# Side-chain changes in a minibinder against a lytic transglycosylase

The target was a lytic transglycosylase from Enterobacterales.

Target sequence: MPAEVLAAQIWQESRGSLGASTVNGGNGLQDSGLMQVNSNTFADLQRKNPDLLGPDADPNSPRDNIMAGALYMKEQLNAFDGNMGAALRAYNSGPNNVNLNDLSDISKTGTGDATYVDKVLNFANIIKTGQGELPA

Starting binder sequence: DDDDDDDDDDDDKKLIKKKLKKYKEFFRALKEVLRELDNSEDEIIDVGLRTFQRLFNVKVNKKVFKKEFEKIFN

All structures and changes in binding described here came from computation, not experiment.

## 1. F26M

Phe26, in the binder's second helix, lay against target Ile10 and Trp11. Its mutation to methionine was predicted to improve binding greatly and was kept. Met26 retained target Ile10 and exchanged Trp11 for Leu34. Elsewhere, binder Val33 reached target Arg63, binder Leu37 met target Met67, and binder Arg54 hydrogen-bonded to the backbone of target Gly132. A flexible hydrophobic chain probably let the binder settle more closely than the rigid ring had.

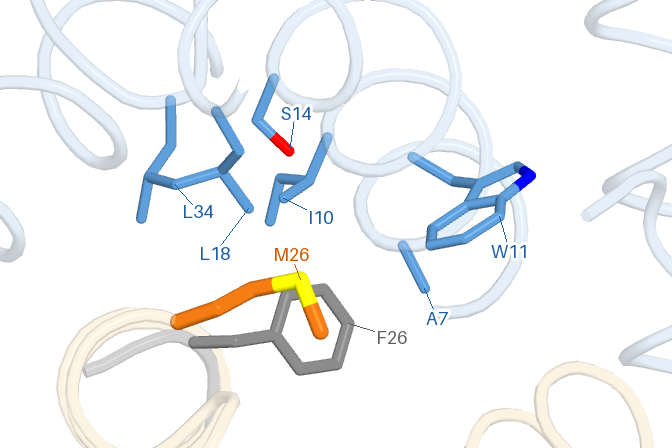
F26M near target Ile10, Trp11 and Leu34, with the old side chain gray, the new one orange and target residues blue. Each close-up shows one of several predicted models, with close polar atoms joined by dashes; the description keeps to bonds found in a majority of the models.

## 2. N39Y

The binder's loop residue Asn39 only grazed target Ala3. With tyrosine there, predicted affinity was higher, and this became the best design so far. Tyr39 rested against target Met1 and Ala3 and hydrogen-bonded to the Met1 backbone, while binder Val47 gained target Glu4. The longer side chain apparently bridged a gap to the target's N-terminus.

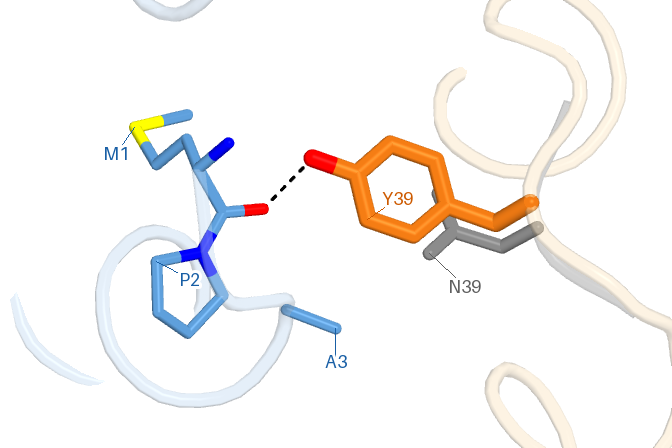
N39Y beside target Met1, Pro2 and Ala3.

## 3. E36D

Binder Glu36, in helix 2, formed a salt bridge with target Arg63 and touched Met67. Shortening it to aspartate left predicted affinity essentially unchanged, and the mutation was not adopted. Asp36 kept the salt bridge but lost Met67, suggesting that the latter contact mattered little.

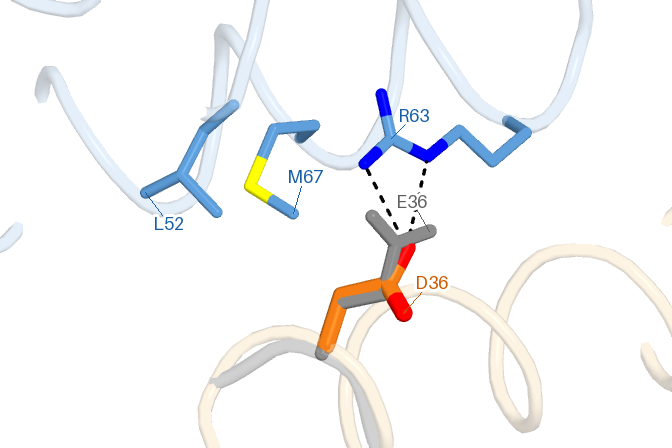
E36D with target Leu52, Arg63 and Met67.

## 4. E32D/V33I/T51K

In binder helix 2, Glu32 touched target Arg63, and Val33 sat against target Arg63, Ile66 and Met67. Thr51, in helix 3, brushed target Ala7, Ile127 and Leu134. The triple mutation was strongly disfavored by the calculation and was discarded. The variant could not be placed reliably on the target, so its contacts were unknown. Crowding at position 33 or a charge among hydrophobic residues at 51 could have been responsible.

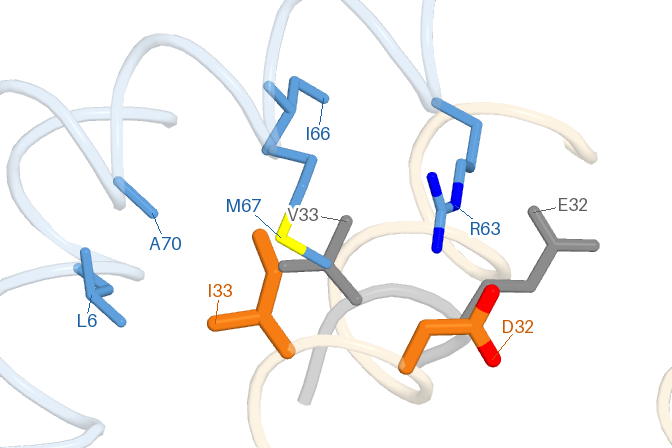
V33I and E32D near target Arg63, Ile66 and Met67.

## 5. A29G/E36D/N57R

Ala29, in binder helix 2, contacted target Pro62, Arg63 and Ile66. Binder Glu36 still engaged target Arg63 and Met67, and the binder's loop residue Asn57 touched target Glu133. The predicted effect was positive, and all three mutations were carried forward.

Gly29 made only marginal contact, Asp36 kept its salt bridge, and Arg57 formed a new one with Glu133. Binder Met26 and Leu30 gained target Trp11 and Ala7, respectively. Since E36D alone had been neutral, the benefit plausibly came from the new charge pair, a closer approach allowed by glycine, or both.

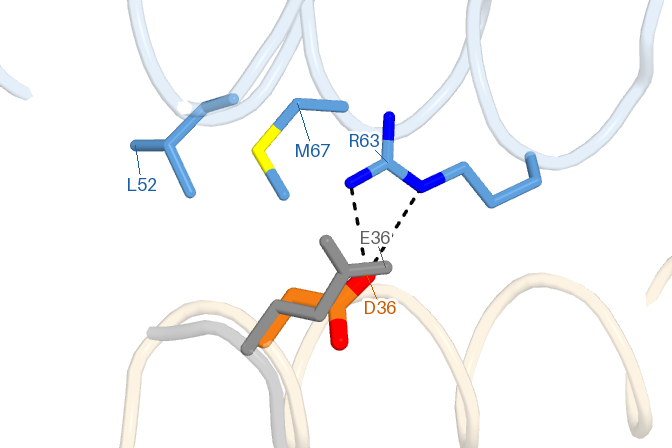
E36D beside target Leu52, Arg63 and Met67.

## 6. K19Y/Y23L/E25S/L55I

Lys19, in binder helix 1, had no lasting contact with the target. Binder Tyr23, in a loop, touched target Trp11; Glu25, in helix 2, touched target Pro62; and Leu55, in helix 3, touched target Trp11 and Leu134. The combination was favored by the calculation and became the best design so far.

Leu23 now lay against target Gly16, Ser25 kept Pro62, Ile55 kept only Trp11, and Tyr19 found no partner. Binder Leu30 lost target Ala7, and binder Leu34 lost target Leu6. These changes, mostly losses, did not explain the gain, and no single mutation could be credited.

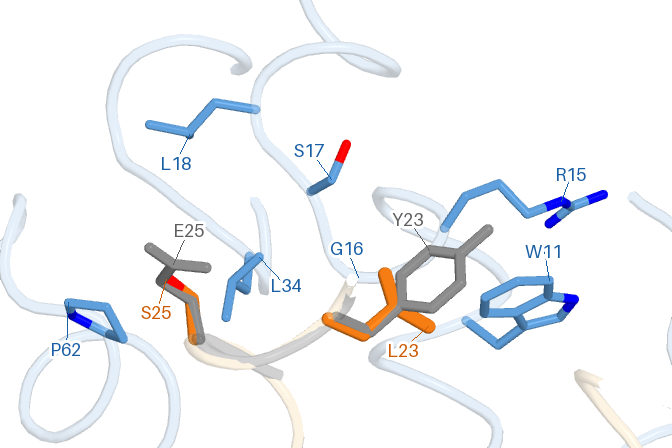
Y23L and E25S with target Trp11, Gly16 and Pro62.

## 7. D46T

Asp46, in binder helix 3, made no persistent target contact. The predicted effect of threonine was neutral, and aspartate stayed. Thr46 did not engage the target either, which probably explained why removing the charge mattered so little.

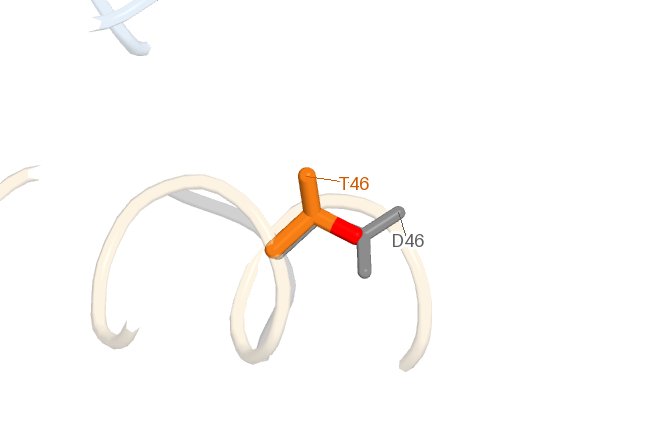
D46T, with no target residue near enough to draw.

## 8. L23K/R28K/E70N

The binder's loop residue Leu23 touched target Gly16, whereas Arg28 and Glu70, in binder helices 2 and 4, lay outside the interface. The calculation showed no real preference, and the mutations were set aside. Lys23 contacted target Trp11 and Gly16 and hydrogen-bonded to Ser17 and the Arg15 backbone; the other two positions remained unengaged. The new bonds may merely have repaid the cost of removing water from polar groups.

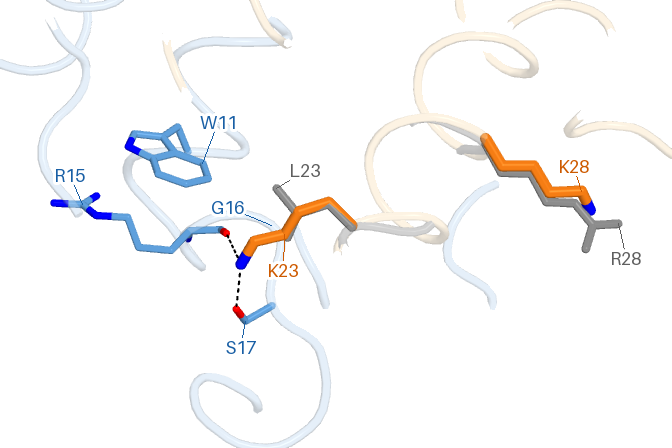
L23K and R28K with target Trp11, Arg15, Gly16 and Ser17.

## 9. V33I

Binder Val33, nestled against target Arg63, Ile66 and Met67, was next mutated alone. Predicted affinity was far lower with isoleucine, so valine was retained. Ile33 touched the same residues, and binder Leu30 regained target Ala7, so the contacts offered no explanation. The site may have been too snug for an extra methylene group. This mutation could also have accounted for much of the loss in trial 4.

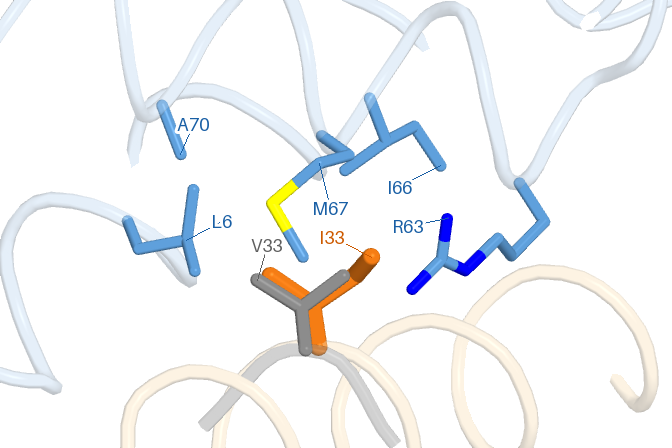
V33I among target Leu6, Arg63, Ile66, Met67 and Ala70.

## 10. G29S/Y39W/T51Y

Binder Gly29 skimmed target Arg63 and Ile66, and binder Thr51 lightly touched target Ala7, Ile127 and Leu134. Binder Tyr39 contacted target Ala3 and hydrogen-bonded to the Met1 backbone. Together the mutations were predicted to impair binding, and none was kept.

Ser29 touched target Pro62 and hydrogen-bonded to the Arg63 backbone. Tyr51 bonded to the Ala7 backbone and lay against target Ala7, Trp11, Ile127 and Leu134. Trp39 touched target Pro2 and Ala3 but lost the Met1 bond. Binder Leu30 and Val47 lost target Ile10 and Glu4, respectively, and binder Arg54 lost its backbone bond to target Leu134. The larger side chains may have won local contacts at the expense of the overall fit.

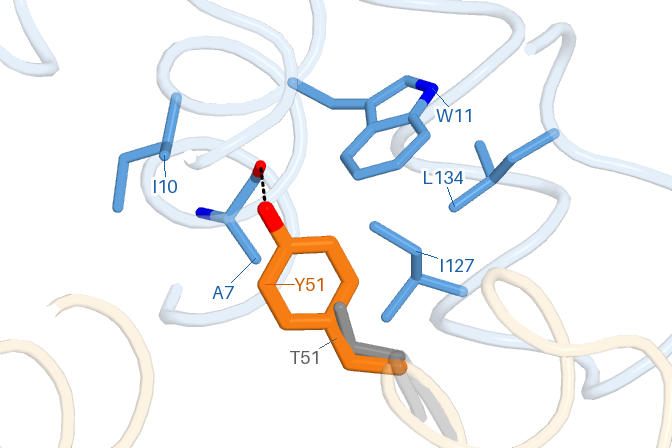
T51Y with target Ala7, Ile10, Trp11, Ile127 and Leu134.

## 11. M26F/L30K/V33Y

Along binder helix 2, Met26 touched target Ile10 and Gly16, Leu30 touched target Leu6 and Ile10, and Val33 touched target Arg63, Ile66 and Met67. The predicted effect was strongly negative, and the variant was dropped. No dependable bound arrangement emerged. Each mutation was suspect: phenylalanine reversed trial 1, lysine brought charge to a hydrophobic patch, and tyrosine was larger than the already disfavored isoleucine.

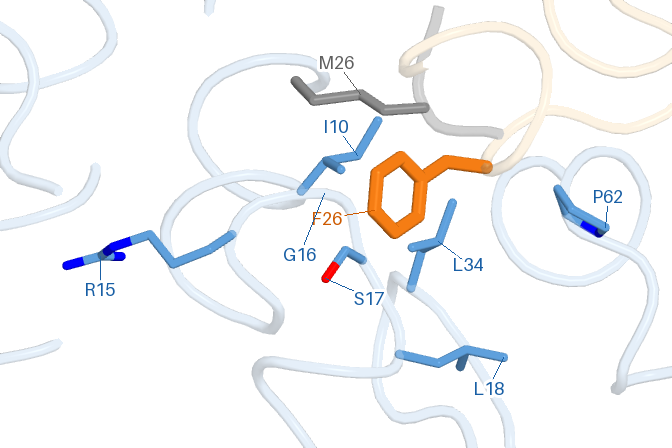
M26F near target Ile10, Gly16 and Leu34, with the variant superimposed on the earlier design's pose.

## 12. M26F/D36A/Q53E/I55L

Binder Met26 contacted target Ile10 and Gly16, and binder Asp36 paired with target Arg63. In binder helix 3, Gln53 had no stable partner, while Ile55 touched target Trp11. This set was predicted to impair binding severely and was rejected.

Phe26 returned to target Ile10 and Trp11, Leu55 regained target Leu134, Ala36 lost the salt bridge, and Glu53 stayed free. Binder Leu23 lost target Gly16, and binder Glu43 approached the like-charged target Glu4. The restored ring and poorer electrostatics were likely contributors, although their shares could not be separated.

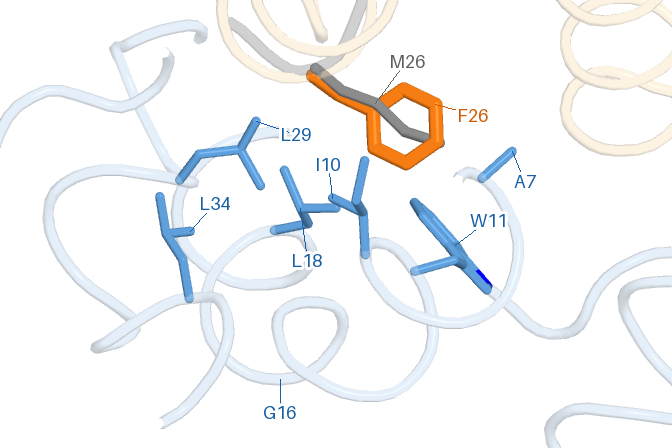
M26F with target Ile10, Trp11 and Gly16.

## 13. I55M

Ile55, in binder helix 3, leaned on target Trp11. Methionine was disfavored by the calculation, so isoleucine remained. Met55 still reached Trp11, but the backbone hydrogen bond between binder Arg54 and target Leu134 disappeared. The compact, branched isoleucine may have held its neighbor in a better position.

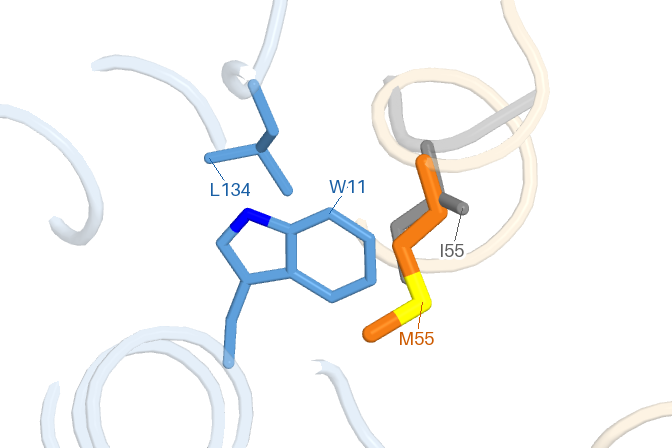
I55M beside target Trp11 and Leu134.

## 14. D1S

Asp1, at the binder's N-terminus, had no regular contact with the target. Serine made no appreciable difference to predicted affinity and was not retained. Ser1 was equally unengaged, as might be expected at the tip of an acidic tail.

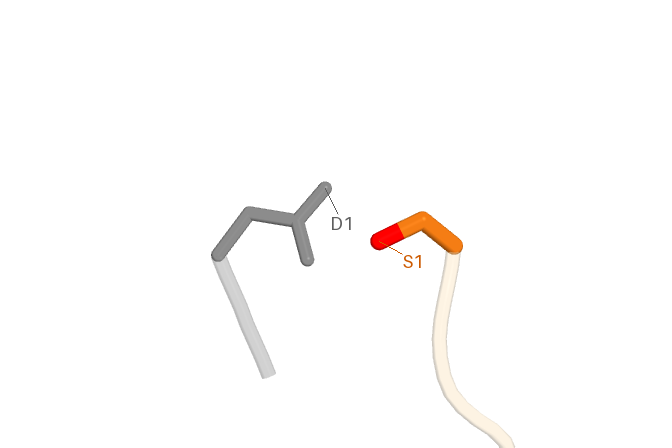
D1S, with the old binder superimposed on the new pose and no target residue close enough to draw.

## 15. L34V

Binder Leu34, in helix 2, touched target Ala3. Valine gave lower predicted affinity, and leucine was kept. Val34 made no sustained target contact, probably because it was too short. New contacts from binder Met26 to target Ala7, and from binder Asp36 to target Leu52 and Met67, apparently did not compensate.

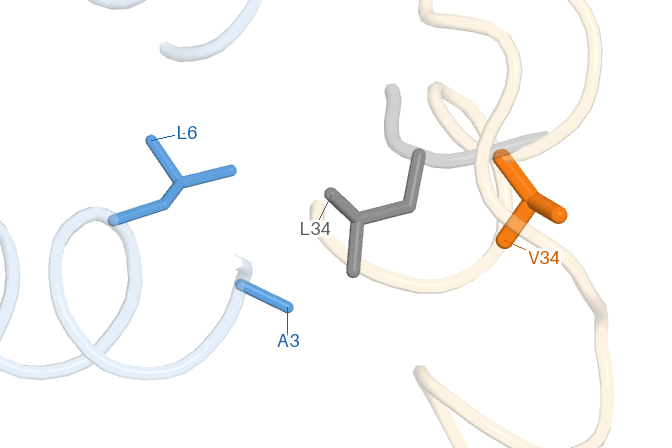
L34V near target Ala3 and Leu6.

## 16. M26V

Binder Met26 lay against target Ile10 and Gly16. The predicted effect of valine was negative, leaving the best design so far unchanged. Val26 touched target Gly16 and Leu34 but not Ile10, and binder Leu23 lost Gly16. Taken with the phenylalanine results, this suggested that the site rewarded both reach and flexibility.

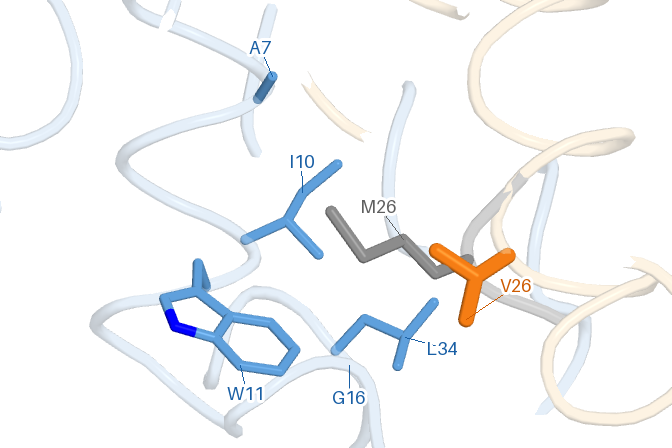
M26V with target Ile10, Gly16 and Leu34.

## The best design and the target's preferences

The best design overall came from trial 6. It carried K19Y/Y23L/E25S/F26M/A29G/E36D/N39Y/L55I/N57R, had a confidently modelled interface, and was predicted to bind far better than the starting design.

Final binder sequence: DDDDDDDDDDDDKKLIKKYLKKLKSMFRGLKEVLRDLDYSEDEIIDVGLRTFQRIFRVKVNKKVFKKEFEKIFN

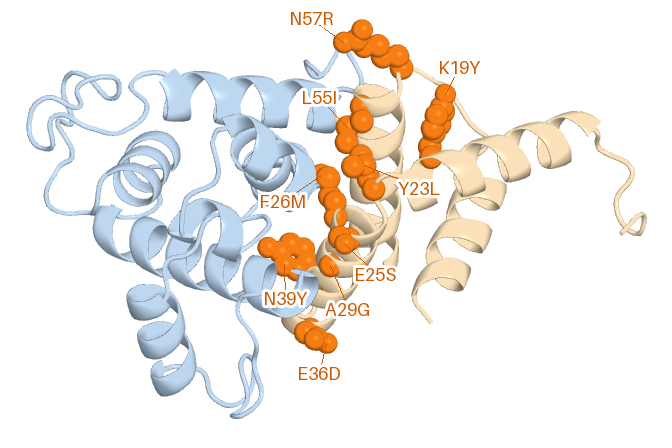
The final complex, with the target pale blue, the binder pale orange and side chains that differ from the start as orange spheres.

The predictions favored a closely fitted hydrophobic face on binder helix 2, set against target Ala3, Leu6, Ile10, Ile66 and Met67. Single mutations supported flexible methionine at binder position 26, small valine at 33 and the longer leucine at 34, with Leu30 completing the face. In the following loop, they supported a tyrosine at 39 that could hydrogen-bond to the target's N-terminal backbone.

Around this core, the favored design placed an acid at 36, either aspartate or glutamate, against target Arg63, and isoleucine at 55 against target Trp11. Binder Arg50, Arg54 and Arg57 hydrogen-bonded to the target's C-terminal backbone, and Arg57 also paired with target Glu133, although none of these arginines was tested alone.

The calculations argued against phenylalanine or valine at 26, extra bulk at 33, a shorter chain at 34 and methionine at 55. Lysine at 30, large residues at 51 and loss of the acid at 36 appeared only in disfavored combinations, so the evidence against them was weaker. Single mutations away from the interface changed little, and additional contacts did not by themselves raise predicted affinity.